Client: What chemical problem does this site on TnpV, from Bacillaceae, pose for a minibinder?

Consultant: Its largely helical surface mixes oily side chains with charged ones, so a partner must cover the former while accommodating the latter. Every structure here, and every gain, loss or tie, is a computational estimate, not a measurement.

Client: The target is: MKNTLTYFKNKKGQLIPEIQTSNDPKYARPLGKWGKMALKYLQETNPIRFMELQMNGTLQEKMHKINDQAADKFLLIFDQLVEKDPAPITEDVLVKTRHLNHLKLQAEEFVRNEIYESLASQIPNDPY

The starting binder is: MSPEEIALQILADLYLMALDRLKKLKAEGEEKNKEEIAIVKPIVRGYKMAFLPQSDVVRPLRRERRRRRQ

Here is the predicted structure of the unmutated complex.
Amino acid sequence: MKNTLTYFKNKKGQLIPEIQTSNDPKYARPLGKWGKMALKYLQETNPIRFMELQMNGTLQEKMHKINDQAADKFLLIFDQLVEKDPAPITEDVLVKTRHLNHLKLQAEEFVRNEIYESLASQIPNDPY
Amino acid sequence: MSPEEIALQILADLYLMALDRLKKLKAEGEEKNKEEIAIVKPIVRGYKMAFLPQSDVVRPLRRERRRRRQ
């Protein structure tokens, strides 16, 4: 059995053992935009839950699942927005481009808010 | 105007033209225009995916998936 403990020094100068939170190589890939956004929000708003997921080795898996679902949701919402709010009929390509960029920003805002609401709802009210 | 901004305007225009064509084909009759709809649909998708930011729509590739077939 290999003993591969490594250490890092925290802000107080103490040596802390580095604990590997996941050995699954399918989740070693970089997170995308949505996954990084979810990770940052989780760290800032629920550090206890962040630590639980890190210690039980599921943090990267959950962040990648959120990322992939958000990318799919973004495309769905963008298509729905284009259908409900079609671009103006005009020869002015700039007007059309600005409209599509506006709808893109709306879809991005919707998806971002869904991620935040999903992460907030995973904080249980502790009945114990 | 930067080349990137020009490209986005071209893609937006192409996307909307292709989308409008698809909508007209469907309105005329999906069964009547089945073959042309099948050609235009992937064109619409291609322009959309090129217009939208890659960071919004692409799942990051794993390093293992870059492996060439042997």
């Amino acid at each position: 059995m290999k003993n591969t403990l490594t250490y890092f020094k925290n802000k107080k100068g103490q040596l802390i053992p580095e604990i590997q939170t996941s050995n699954d190589p399918k989740y070693a890939r970089p997170l995308g935009k949505w996954g990084k956004m979810a990770l940052k929000y989780l760290q800032e708003t629920n550090p206890i839950r962040f630590m639980e997921l890190q210690m039980n080795g599921t943090l990267q898996e959950k962040m990648h699942k959120i990322n992939d679902q958000a990318a799919d949701k973004f495309l769905l919402i963008f298509d729905q927005l284009v259908e409900k709010d079609p671009a103006p009929i005009t020869e002015d390509v700039l007007v059309k481009t600005r409209h599509l960029n506006h709808l893109k920003l709306q879809a991005e805002e919707f998806v971002r808010n869904e991620i935040y609401e999903s992460l907030a709802s995973q904080i249980p009210n502790d009945p114990y | 105007m930067s080349p990137e901004e020009i490209a986005l305007q071209i893609l937006a225009d192409l996307y909307l033209m292709a989308l409008d064509r698809l909508k007209k084909l469907k309105a005329e009759g999906e069964e009547k225009n089945k073959e042309e709809i099948a050609i235009v649909k992937p064109i619409v998708r291609g322009y959309k995916m090129a217009f939208l930011p890659q960071s919004d729509v692409v799942r990051p590739l794993r390093r293992e998936r870059r492996r060439r077939r042997q």

Could the binder swaps leucine 8 to isoleucine, aspartate 56 to asparagine and arginine 62 to lysine loosen its predicted grip?

Consultant: Yes, greatly. In the binder's second helix, Asp56 forms a salt bridge with target Lys33 and touches Trp34, Phe74 and Glu108. Neutral Asn56 only rests against Lys33, and the pose shifts. The other two positions hardly touch the target, so the lost charge is a suspect, though not isolated.

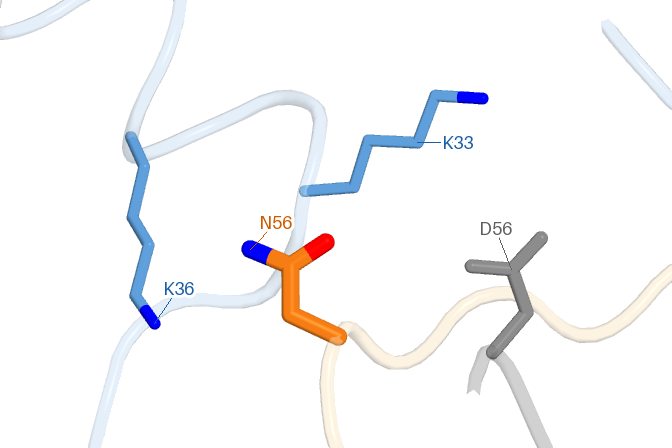
Aspartate 56 to asparagine near target Lys33 and Lys36, old binder overlaid on the new pose, with the old side chain gray, the new orange and target residues blue. These views use one predicted model apiece and draw its polar contacts as dashes; a bond that most other predictions lack is treated as absent in the text.

Client: Is the glutamine 9 to leucine variant stronger or weaker than the running best?

Consultant: Neither, it is predicted to be about level. This first-helix position lies against target Val93 and Thr97. Leucine adds an oily contact with Leu94, but without clear benefit, so it is not kept.

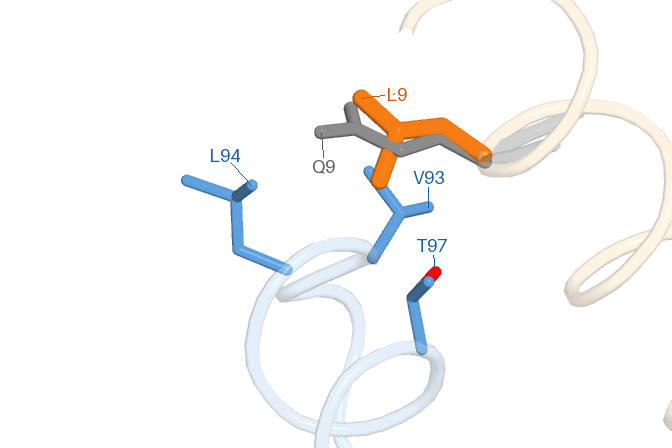
Glutamine 9 to leucine beside target Val93, Leu94 and Thr97.

Client: Predict how arginine 62 to tryptophan affects complex formation.

Consultant: It is predicted to be disfavoured. Arg62 only grazes target Pro25, Lys26 and Arg29, whereas tryptophan settles against Pro25. The contacts do not explain the decline.

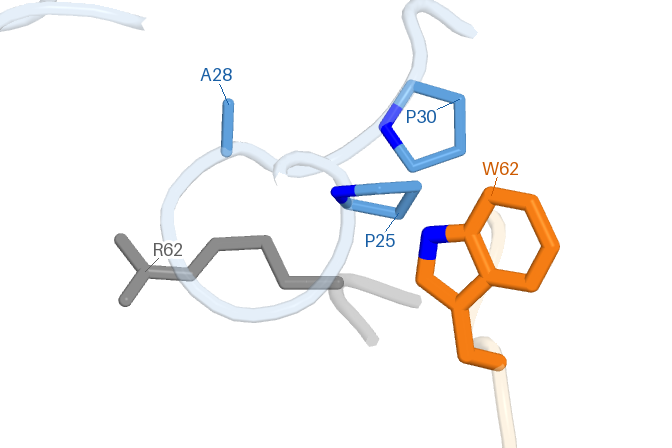
Arginine 62 to tryptophan near target Pro25, Ala28 and Pro30, old binder overlaid on the new pose.

Client: What is the expected effect of tyrosine 15 to phenylalanine?

Consultant: Binding is expected to fall sharply. Tyr15, in the first helix, lies against target Phe78 and Leu100, and the variant cannot be placed reliably. Only the hydroxyl is removed, which suggests it matters, although it has no identified hydrogen-bond partner.

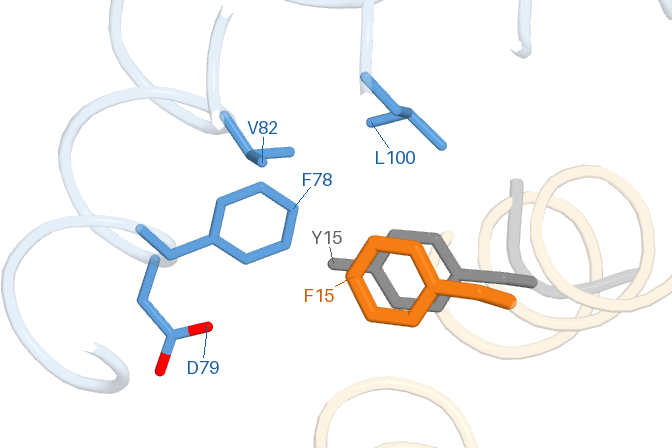
Tyrosine 15 to phenylalanine near target Phe78, Asp79, Val82 and Leu100.

Client: Could phenylalanine 51 to valine cost the binder some grip?

Consultant: Yes, the modelled grip loosens greatly. Phe51 reaches from the second helix to target Leu100, while valine makes no lasting contact. It is probably too short.

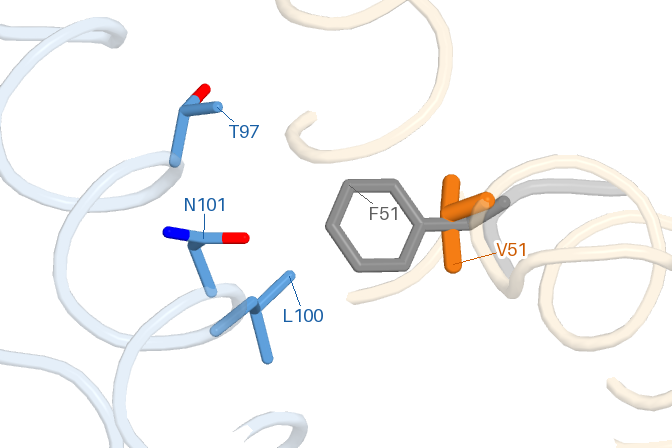
Phenylalanine 51 to valine near target Thr97, Leu100 and Asn101.

Client: Is the leucine 16 to lysine variant stronger or weaker?

Consultant: Much weaker by prediction. Leu16 nestles among target Ala87, Lys96 and Leu100, and lysine leaves no dependable pose. A positive charge plausibly suits neither the oily neighbours nor Lys96.

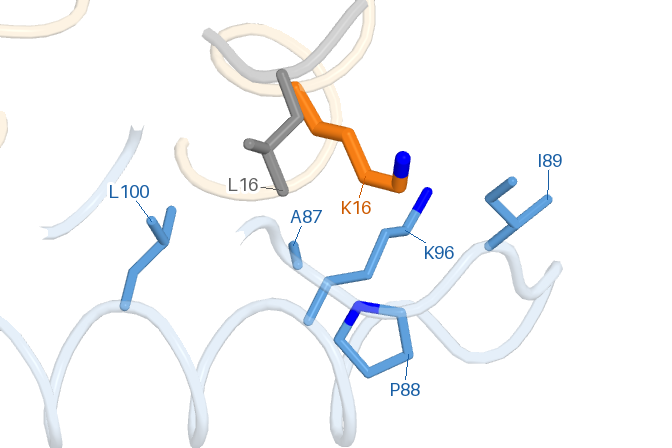
Leucine 16 to lysine, overlaid on the earlier pose, near target Ala87, Pro88, Ile89, Lys96 and Leu100.

Client: Predict complex formation with lysine 24 to methionine, leucine 52 to phenylalanine and arginine 62 to glutamine.

Consultant: It is predicted to be strongly disfavoured. Binder Leu52 touches target Phe74, Phe78 and Lys104. Phenylalanine adds Leu75, but nearby binder Pro53 loses Lys104. Neither Met24 nor Gln62 holds a contact. The larger ring may disturb the fit, though no swap is isolated.

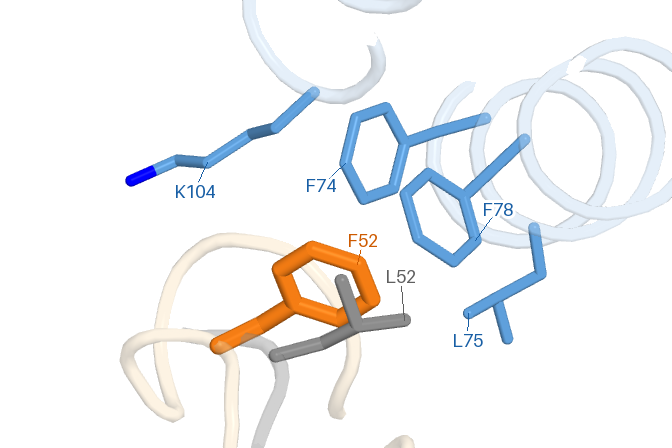
Leucine 52 to phenylalanine among target Phe74, Leu75, Phe78 and Lys104.

Client: What should I expect from aspartate 13 to asparagine, leucine 52 to isoleucine and arginine 59 to lysine?

Consultant: Binding is expected to diminish. Binder position 13 trades its salt bridge with target Lys96 for a hydrogen bond, and Ile52 loses target Lys104. Lys59 preserves arginine's salt bridge with target Asp72. The cost cannot be assigned to one swap.

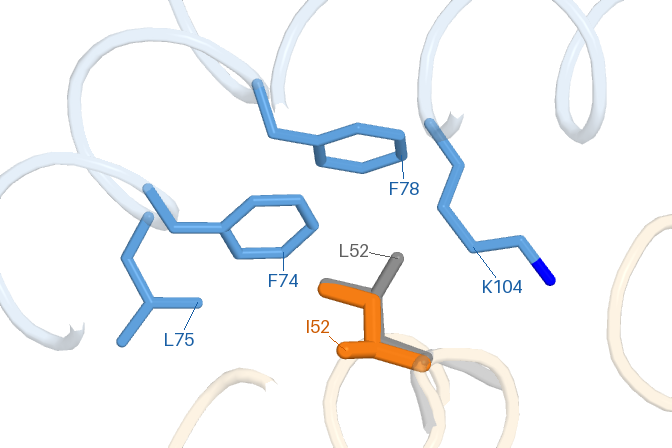
Leucine 52 to isoleucine among target Phe74, Leu75, Phe78 and Lys104.

Client: Could tyrosine 15 to valine, leucine 16 to lysine and aspartate 56 to tyrosine loosen the grip?

Consultant: Yes, drastically in the prediction, with no trustworthy pose. The binder gives up the ring against target Phe78, the leucine against Leu100 and the charge paired with Lys33. Its Lys16 is already damaging alone, so this says little about the other two.

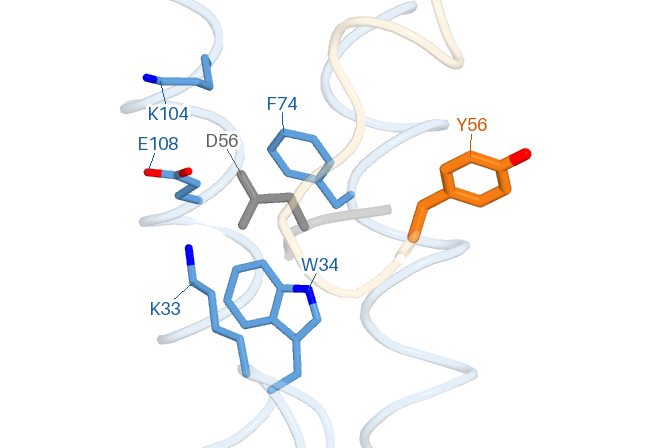
Aspartate 56 to tyrosine, overlaid on the earlier pose, near target Lys33, Trp34, Phe74, Lys104 and Glu108.

Client: Is the aspartate 13 to leucine variant stronger or weaker?

Consultant: Weaker, as modelled. Leucine keeps target Val93 but cannot pair with Lys96, and binder Gln9 loses its own Val93 contact. Which change matters is unclear.

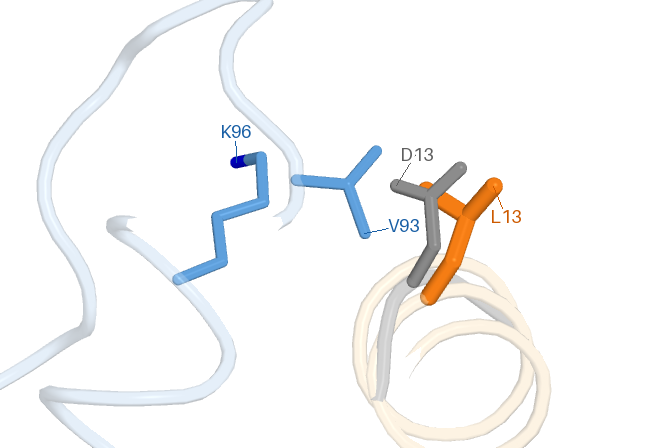
Aspartate 13 to leucine beside target Val93 and Lys96.

Client: Predict complex formation with glutamine 9 to leucine, phenylalanine 51 to tryptophan and proline 53 to alanine.

Consultant: It is predicted to be favoured, and all three swaps enter the running best. Where Phe51 touches only target Leu100, tryptophan also spans Phe78, Asn101 and Lys104. Leu9 adds target Leu94, while Ala53 gives up proline's contact with Lys104. The pose shifts, with binder Ser55 hydrogen-bonding to target Asn101 and Lys104, and binder Asp56 leaving Trp34. Leu9 is neutral alone, so the broader ring is a plausible cause, but removing the helix-bending proline could also contribute.

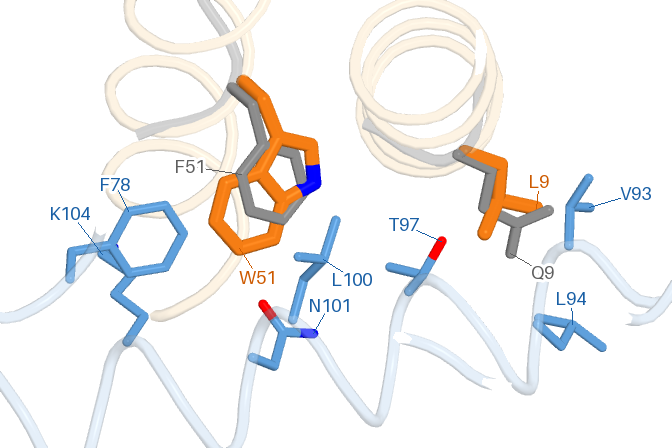
Phenylalanine 51 to tryptophan and glutamine 9 to leucine, with target Phe78, Val93, Leu94, Thr97, Leu100, Asn101 and Lys104.

Client: What is the expected effect of tyrosine 15 to glutamine?

Consultant: Binding is expected to drop steeply. Glutamine only skims target Phe78 and Leu100, and binder Ser55 loses its hydrogen bond to Asn101. Given the phenylalanine result, this position seems to need both ring and hydroxyl.

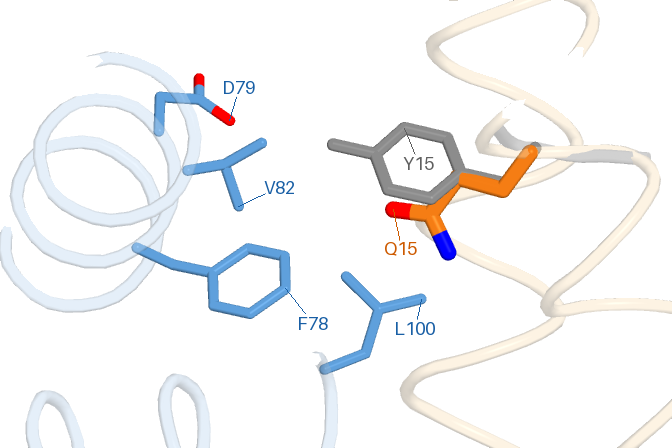
Tyrosine 15 to glutamine near target Phe78, Asp79, Val82 and Leu100.

Client: Could leucine 8 to glutamate cost some grip?

Consultant: No, the predicted grip tightens, and this becomes the running best. Glutamate keeps leucine's contact with target Thr97 and adds a hydrogen bond to Asn101, so a polar tip apparently suits this spot. Binder Leu52 also gains a backbone hydrogen bond to target Lys104, while losing Phe78.

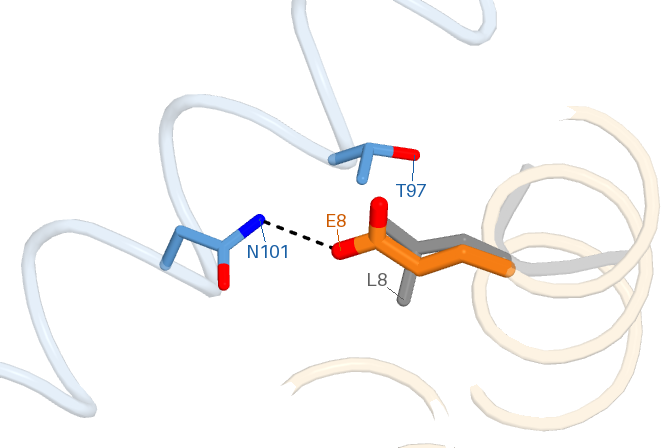
Leucine 8 to glutamate beside target Thr97 and Asn101.

Client: Is the variant with leucine 9 to lysine, leucine 19 to tyrosine and aspartate 56 to glycine stronger or weaker?

Consultant: Far weaker by prediction. Binder Lys9 leaves target Val93 and Thr97 and only brushes Leu94. Gly56 exchanges salt bridges to target Lys33 and Lys104 for a backbone hydrogen bond to Lys33. Tyr19 sits more firmly on target Val82 than leucine does, but the pose shifts and binder Glu8 loses Thr97 and Asn101. New salt bridges elsewhere apparently cannot compensate, and no single swap can be blamed.

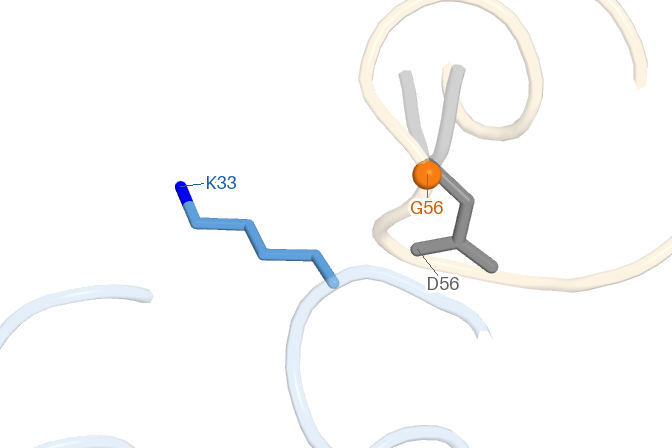
Aspartate 56 to glycine beside target Lys33, old binder overlaid on the new pose.

Client: Predict complex formation with leucine 16 to phenylalanine, methionine 49 to alanine and leucine 52 to asparagine.

Consultant: It is predicted to be heavily disfavoured, with no reliable pose. Three oily contacts change together: the residue against target Leu100 grows, the one against Leu75 shrinks, and the one against Phe74 turns polar. Any could be responsible.

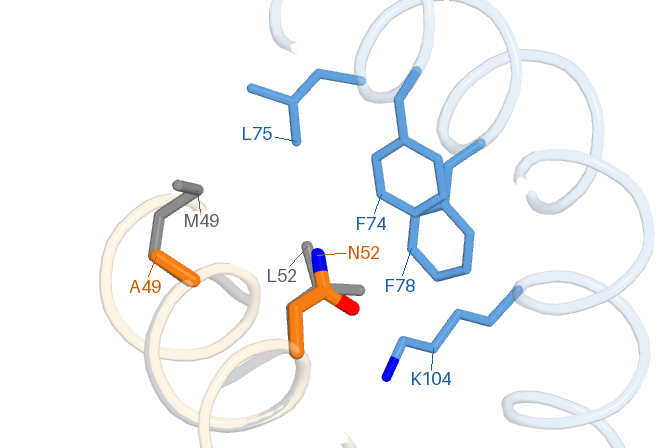
Leucine 52 to asparagine and methionine 49 to alanine, overlaid on the earlier pose, near target Phe74, Leu75, Phe78 and Lys104.

Client: What should I expect from aspartate 13 to glutamate?

Consultant: Essentially no effect on predicted binding, so aspartate stays. The longer acid retains the salt bridge with target Lys96 and loses Val93 at no evident cost.

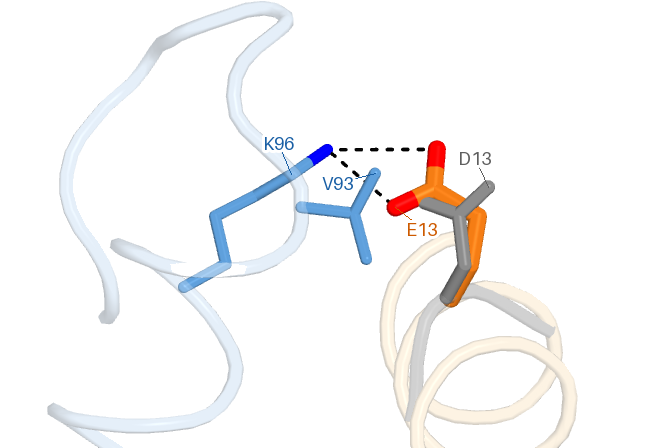
Aspartate 13 to glutamate beside target Val93 and Lys96.

Client: Could lysine 48 to glutamine loosen the grip?

Consultant: No, the modelled grip stays about the same, and lysine remains. Glutamine still touches target Phe78 and hydrogen-bonds to Asp79 in place of the salt bridge. Binder Arg45 now pairs with Asp79, perhaps compensating.

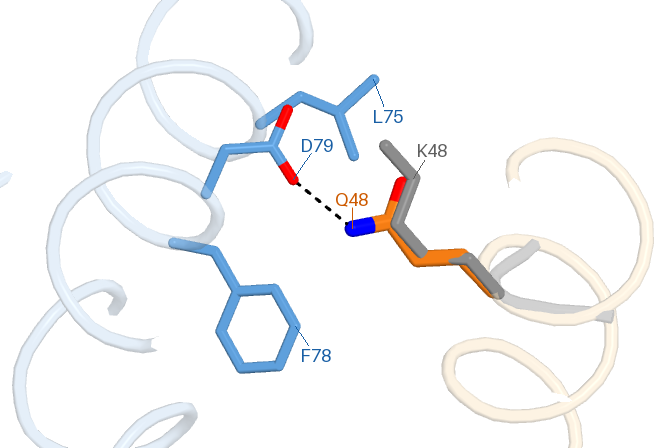
Lysine 48 to glutamine near target Leu75, Phe78 and Asp79.

Client: Is the aspartate 13 to tyrosine variant stronger or weaker?

Consultant: Neither, it is predicted to be on par and is not kept. Tyrosine touches target Val93 without pairing with Lys96, so that salt bridge seems dispensable here. The contacts do not explain why leucine fares worse in the earlier design.

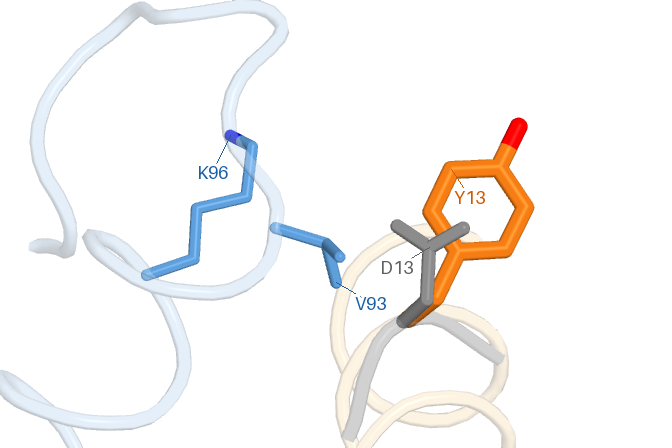
Aspartate 13 to tyrosine beside target Val93 and Lys96.

Client: Which design is best overall?

Consultant: The one carrying Glu8, Leu9, Trp51 and Ala53, with a confidently modelled interface and far better predicted binding than the start: MSPEEIAELILADLYLMALDRLKKLKAEGEEKNKEEIAIVKPIVRGYKMAWLAQSDVVRPLRRERRRRRQ

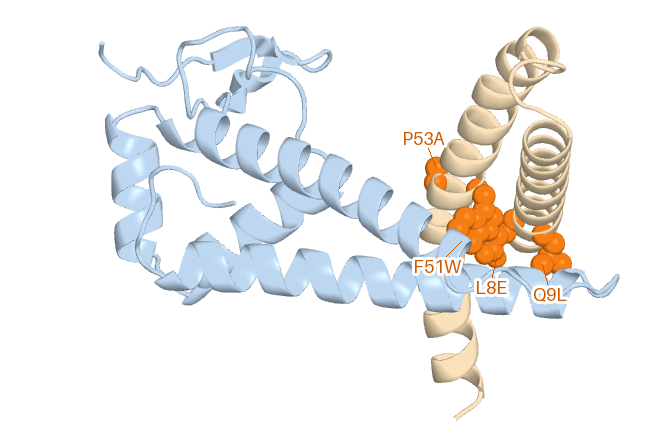
The final complex, target pale blue and binder pale orange, with side chains that differ from the start as orange spheres.

Client: What does this target want from a binder?

Consultant: The predictions favour a hydrophobic core around target Phe78 and Leu100, supplied by binder Tyr15, Leu16 and a large aromatic at 51, with tryptophan in the best design. Binder Met49 and Leu52 extend it to target Leu75 and Phe74, though neither is varied alone.

Around that core, they favour polar partners: binder Glu8 for target Asn101, Ser55 for Asn101 and Lys104, and probably an acid at 56 for Lys33 and Lys104. Binder positions 9, 13 and 48 tolerate some substitutions.

They argue against removing the ring or hydroxyl at binder position 15, putting lysine at 16 or shrinking 51, and, less strongly, against leucine at 13 or tryptophan at 62.